Side-chain requirements of a minibinder against pyroglutamyl-peptidase I

The starting design is a 65-residue helical minibinder that rests its second, third and fourth helices and its C-terminal tail against pyroglutamyl-peptidase I from Delphacidae. All structures and binding outcomes described here are computed predictions, not measurements.

Target sequence: MFKTSTDLKDDQHSFSGKPKRNVIVTGFGPFKGHPINASWEAVKLLPKFFNDENTNLIIEEIPVTYNAIEERIPKLWEKYDPIVVIHAGVSSLANDLTIERCAKQRGYNRKDIDGEIPCGEACKFGIEEVLHSSVDVLGLCKKMNDMKSNVKTSISTDAGSYACEYIYYTSLCHGQGRCLFVHIPDLGKPYEAEESAQGLSNILKIVLDQLSPNQVIGNSL

Starting design: GYNDYTPEEFEQFVNDFYAEGGTEGELADFVEEQFSVDRLRELKAAIEKSDDAQARKFMRRLRKI

Residues numbered above 65 are the target's, and the rest are the binder's unless stated otherwise. Helix 2 forms salt bridges with Arg110, helix 3 leans on Leu93, and Arg61 of helix 4 pairs with Asp158. The tail runs past Ser92 and ends with Ile65 in a largely hydrophobic pocket. Each variant is compared with its parent, the best design so far.

Gly25Asn with Lys57Arg is predicted to boost binding, and this variant becomes the parent. In helix 2, Gly25 offers Asn109 only a backbone hydrogen bond, whereas the asparagine bonds to both its backbone and side chain and packs against Arg110. Arg57, in helix 4, finds no lasting partner, so Asn25 is the likelier contributor.

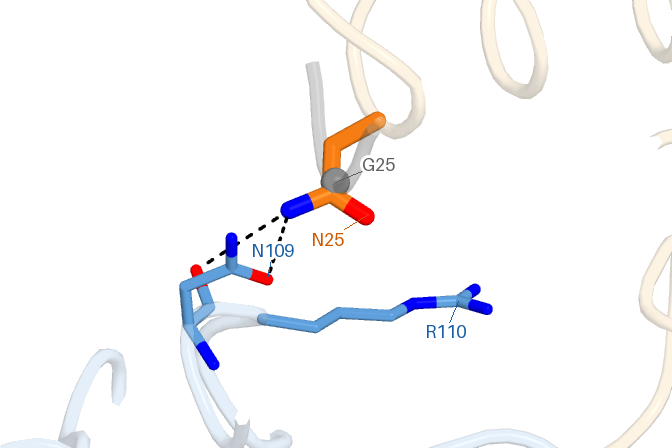
Gly25Asn beside Asn109 and Arg110, with the old side chain gray, the new one orange and target residues blue. Each close-up shows one of several predicted models, with close polar atoms joined by dashes; the discussion ignores those that don't recur across predictions.

With Arg61Ala, Arg63Ser and Ile65Ala, predicted affinity falls sharply. Ala61 gives up the bonds to Asp158 and Ser161, and Ser63 only grazes Ser92 and Leu93. Ala65 keeps backbone hydrogen bonds to Ala163 and Cys164, but of the pocket lining it packs only against the target's Phe31. The emptied pocket is a plausible cause, though all three truncations may contribute.

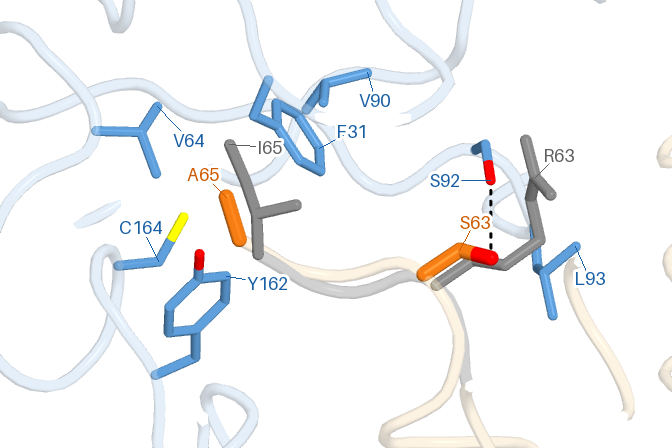
Ile65Ala and Arg63Ser with the target's Phe31, Val90, Ser92, Leu93 and Tyr162.

Leu62Tyr with Arg63Gln gives a poorer predicted binder. Tyr62 loses the leucine's packing against Leu93, while Gln63 trades a side-chain hydrogen bond to Ser92 for one to Ser91. Asn25 also lets go of Asn109. An aromatic ring may fit this part of the tail less well than leucine.

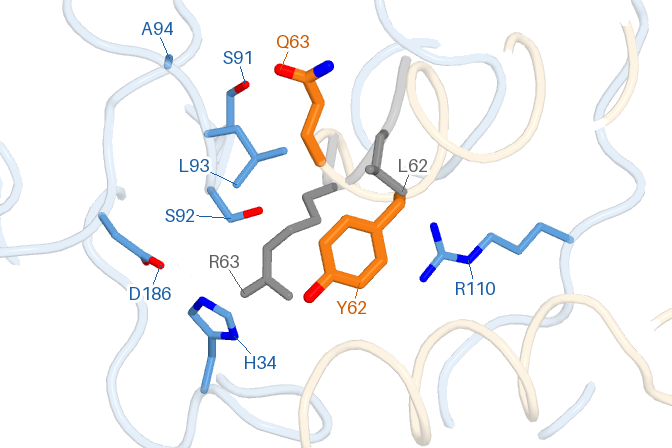
Arg63Gln and Leu62Tyr near Ser91, Ser92 and Leu93.

Leu62Ile, Arg63Asn and Lys64Leu together are predicted to destabilize the complex greatly. Ile62 still meets Leu93, but Asn63 does not. Leu64 lies against Gly160 and His183 as lysine does, yet cannot form the salt bridge to Glu100 or the hydrogen bonds to Ser156 and the Asp158 backbone. Leaving this polar site unsatisfied is probably costly, and Arg61 loses its salt bridge too.

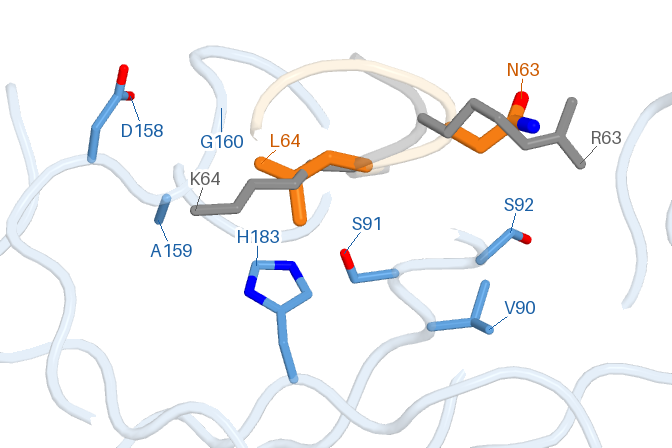
Lys64Leu and Arg63Asn among Ser92, Asp158, Gly160 and His183.

Predicted affinity rises with Arg61His and Arg63Met, which are carried forward. His61 replaces the salt bridge to Asp158 with a hydrogen bond and removes a positive charge from beside Lys104, possibly relieving repulsion. Met63 keeps the backbone bond to Ser92 and the packing on Ser92 and Leu93, suggesting that a long nonpolar chain suffices here.

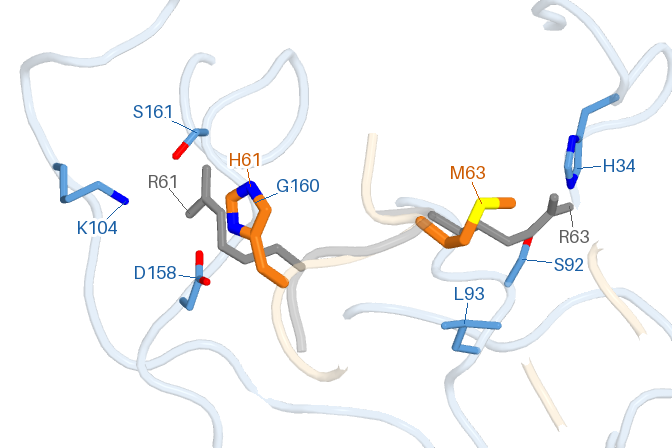
Arg63Met and Arg61His with Ser92, Leu93, Lys104 and Asp158.

Asn25Trp with Met63Ser is predicted to be very harmful. Tryptophan still packs against Arg110 but lacks the asparagine's hydrogen bonds to Asn109 and, in this parent, the Gly107 backbone. The salt bridges of Glu32 and Glu33 also disappear. Ser63 retains the methionine's contacts, so the visible damage lies mainly along helix 2.

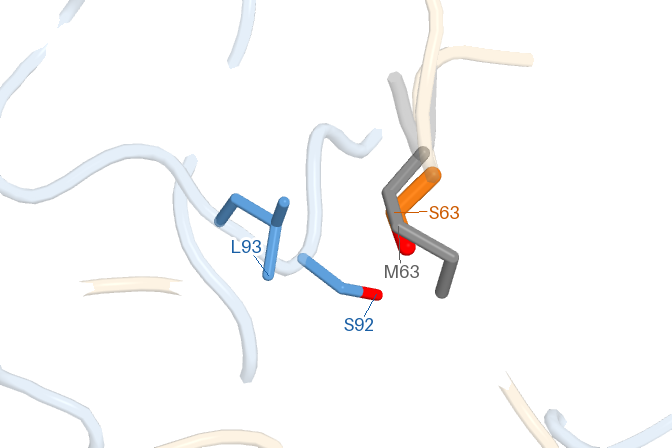
Met63Ser beside Ser92 and Leu93.

Combining Val37Arg, Leu62His and Lys64Gln yields a far poorer predicted binder. No reliable placement emerges, so the new contacts are unknown. In the parent, Val37 of helix 3 sits at the interface edge, Leu62 covers Leu93, and Lys64 pairs with Glu100, a charge pairing that glutamine cannot reproduce.

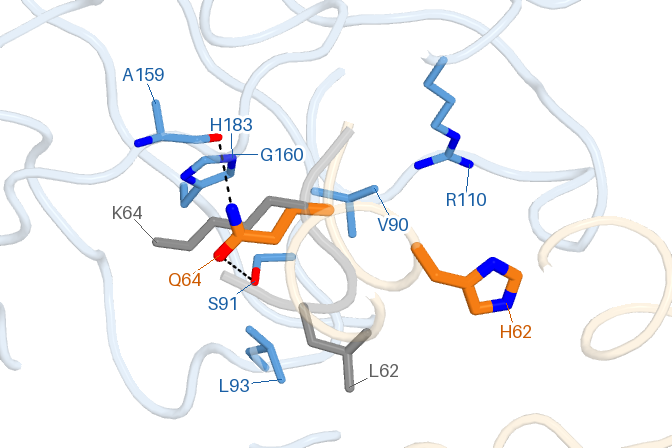
Lys64Gln and Leu62His with Ser91, Leu93, Gly160 and His183.

Asn15Ser with Arg57Lys is predicted to be harmless but brings no gain, and the parent stays. Position 15, in helix 1, has no stable target contact either way. Arg57 bridges to Asp158 in this parent and lysine hardly reaches it, so that bridge appears dispensable.

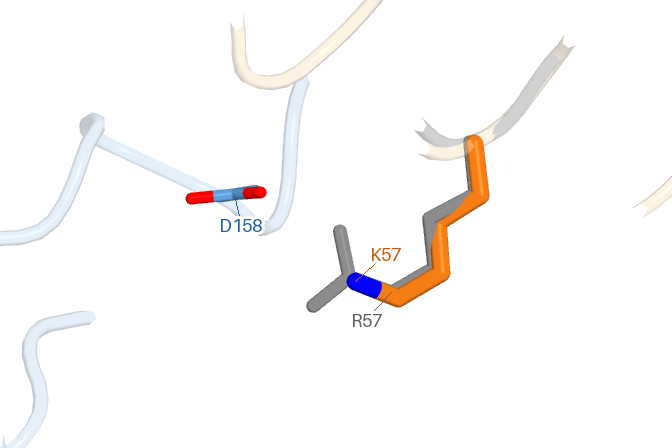
Arg57Lys near Asp158.

Ala28Leu and Arg41Gln are jointly predicted to diminish binding. Leu28 adds packing against Arg110. In helix 3, however, Gln41 exchanges a salt bridge with Asp186 and a hydrogen bond to the Ser92 backbone for contacts with Leu93 and Asn95. The arginine's charge and reach may be worth more than these gains.

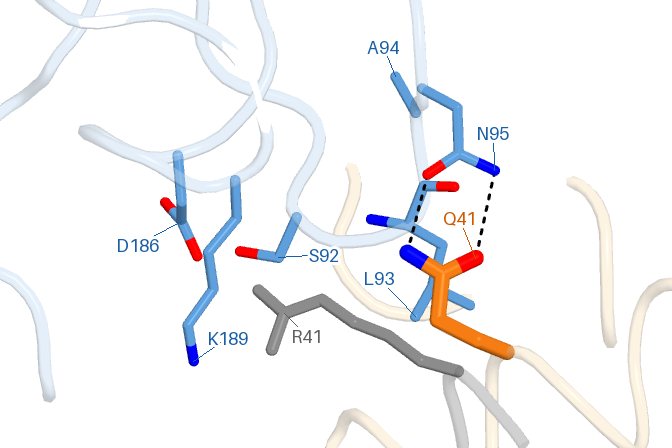
Arg41Gln among Ser92, Leu93, Asn95 and Asp186.

Predicted affinity falls steeply for Asp29Glu, Lys44Met and His61Asn. The binder's position becomes uncertain, leaving no contacts to explain the result. The mutations touch three helices, altering the parent's partners for Arg110, Leu93 and Asp158, respectively.

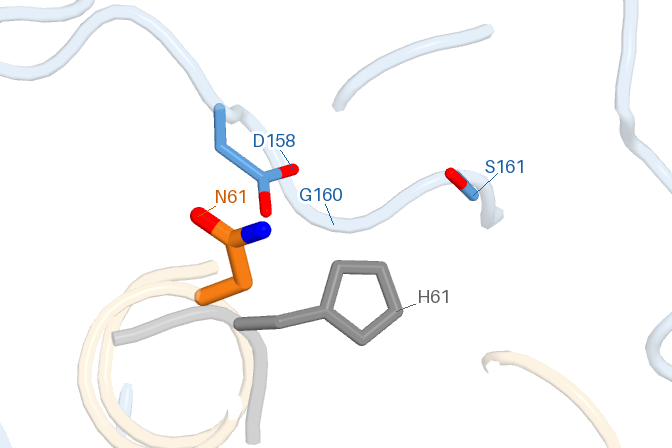
His61Asn near Asp158 and Gly160, with the variant laid onto the parent's pose.

The variant bearing Ala28Ser, Glu32Gln and Lys64Arg is a much poorer predicted binder. Neither Ser28 nor Gln32 holds the target, and Arg110 loses its salt bridges to both Glu32 and Asp29. Arg64 keeps the pairing with Glu100 but misses Ser156. Either the release of Arg110 or the bulkier guanidinium could be responsible.

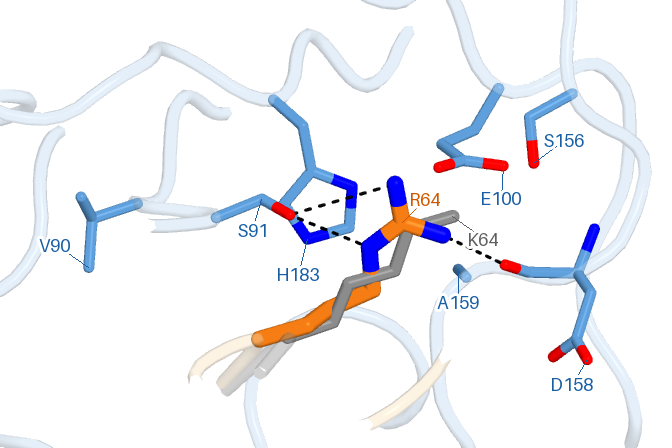
Lys64Arg with Ser91, Glu100, Ser156 and Asp158.

Asn25Asp with Leu62Val is predicted to destabilize the complex. Val62 still packs against Leu93. Asp25 gains a salt bridge to Arg110 but drops the hydrogen bonds to Gly107 and Asn109, perhaps because a carboxylate, unlike an amide, cannot donate them. Helix 3 also loses its salt bridges to Asp186 and Lys189.

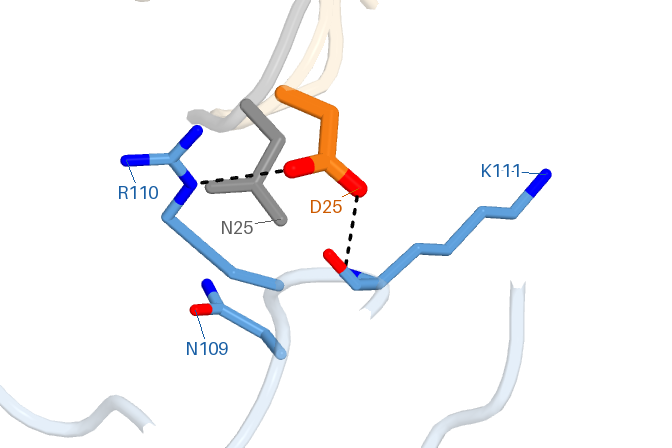
Asn25Asp beside Asn109 and Arg110, with the parent laid onto the new pose.

When Asn25Ala accompanies Arg57Lys, predicted affinity falls. Alanine merely brushes Asn109 and Arg110, and Lys57 leaves Asp158. Since Arg57Lys is tolerated alongside Asn15Ser, the missing amide at position 25 is the more probable cause.

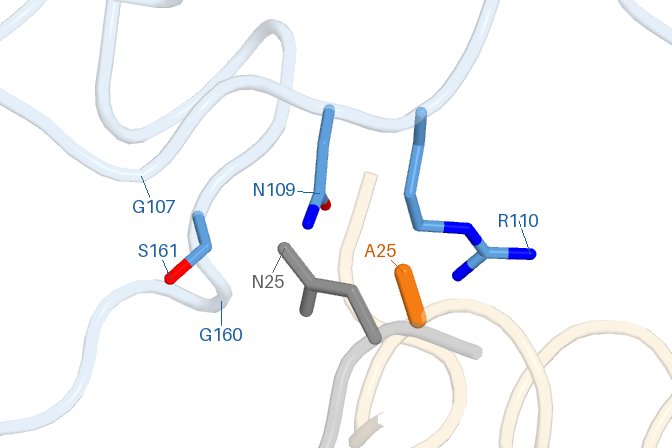
Asn25Ala with Gly107, Asn109 and Arg110.

Glu33Asp with Lys64Ala is predicted to diminish binding severely. The shorter Asp33 scarcely reaches the target's Lys32, breaking a salt bridge. Ala64 touches only Ser91, abandoning Glu100, Ser156 and Asp158. The binder shifts and Asn25 loses its hydrogen bonds, which suggests that Lys64 helps set the whole pose.

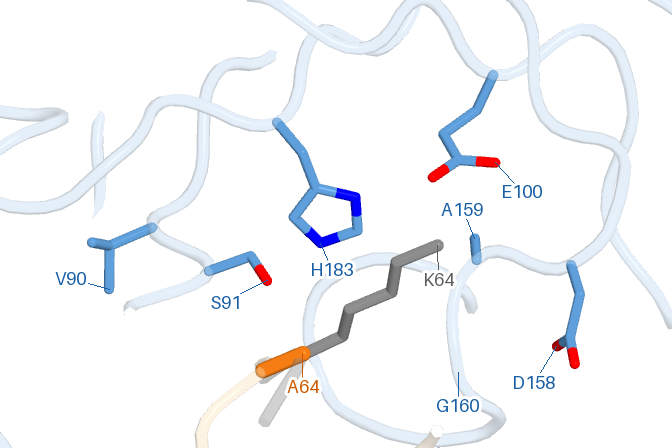
Lys64Ala among Ser91, Glu100, Asp158 and His183.

Asp29Glu paired with Leu62Phe is predicted to be highly harmful. No dependable pose is found, so the cause stays open. Both mutations enlarge side chains already in contact, with Arg110 and Leu93 respectively. The other variant containing Asp29Glu also lacks a settled pose, which casts suspicion on the longer acid.

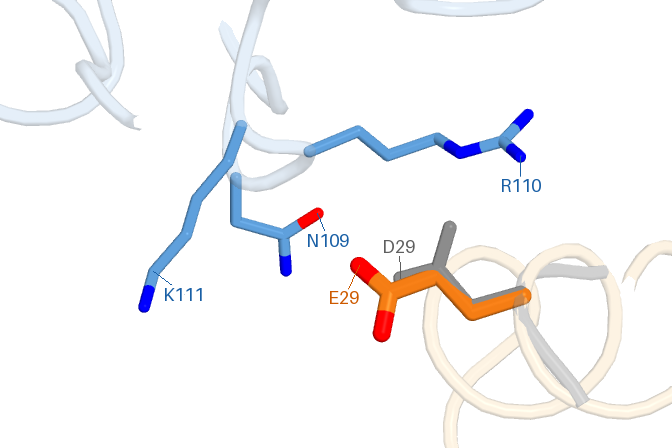
Asp29Glu near Arg110, with the variant laid onto the parent's pose.

Gln34Arg, Arg57Lys and Ile65Leu are together predicted to stabilize the complex, and all are kept. Position 34 makes no lasting contact before or after, and Lys57 relinquishes the bridge to Asp158. Leu65 stays against the target's Phe28, Phe31, Val64, Tyr162 and Cys164, adds packing on Ala163, and trades packing on Val90 for a backbone hydrogen bond. Asn25 and His61 gain bonds to the backbones of Ser161 and Gly160, respectively. A better seated terminal residue is the likeliest explanation, although no variant isolates it.

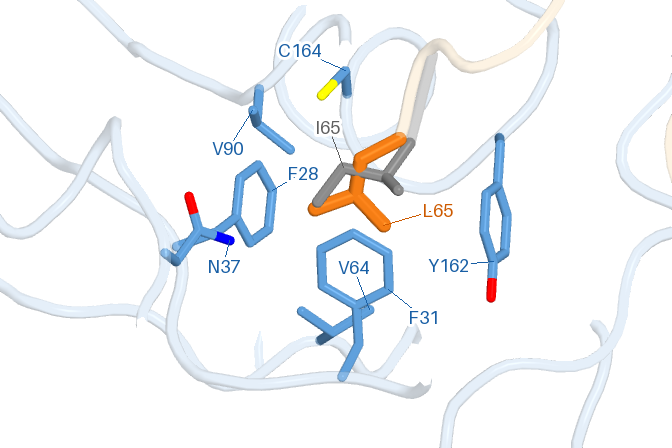
Ile65Leu with the target's Phe28, Phe31, Val64, Val90, Tyr162 and Cys164.

This variant is the best design overall, a far better predicted binder than the start, with a confidently modelled interface. Its net mutations are Gly25Asn, Gln34Arg, Arg61His, Arg63Met and Ile65Leu.

Final design: GYNDYTPEEFEQFVNDFYAEGGTENELADFVEERFSVDRLRELKAAIEKSDDAQARKFMRHLMKL

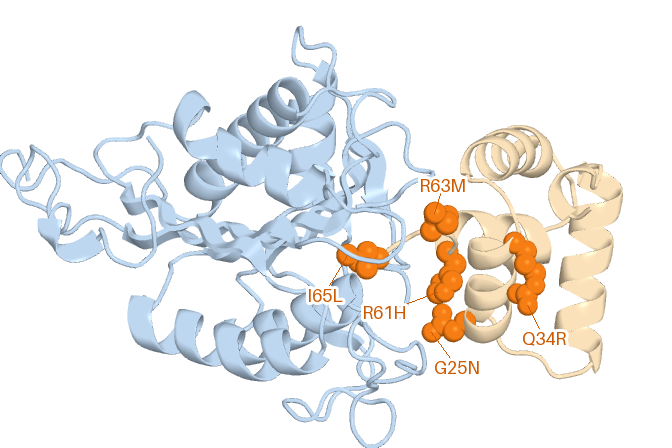
The whole final complex, with the target pale blue, the binder pale orange and side chains that differ from the start as orange spheres.

For this target, the predictions favor a tail that matches two neighboring sites: a large aliphatic residue at 65, preferably leucine, for the hydrophobic pocket, and lysine at 64 for Glu100, Ser156 and the Asp158 backbone. Leu62 and Met63 cover Leu93, and His61 bonds to Asp158 without placing a full positive charge near Lys104. On helix 2, they favor an amide at 25 for Gly107 and Asn109, with Asp29 and Glu32 facing Arg110. On helix 3, Arg41 serves Asp186, while Leu40 and Lys44 lie against Leu93. Position 57 accepts either lysine or arginine.

Because the mutations come in groups, the warnings are inferences. The predictions disfavor replacing Lys64, even with arginine, or Asn25, even with aspartate. They also weigh against shrinking residue 65, placing a ring at 62, putting a small polar residue at 63, lengthening Asp29, and neutralizing Glu32 or Arg41.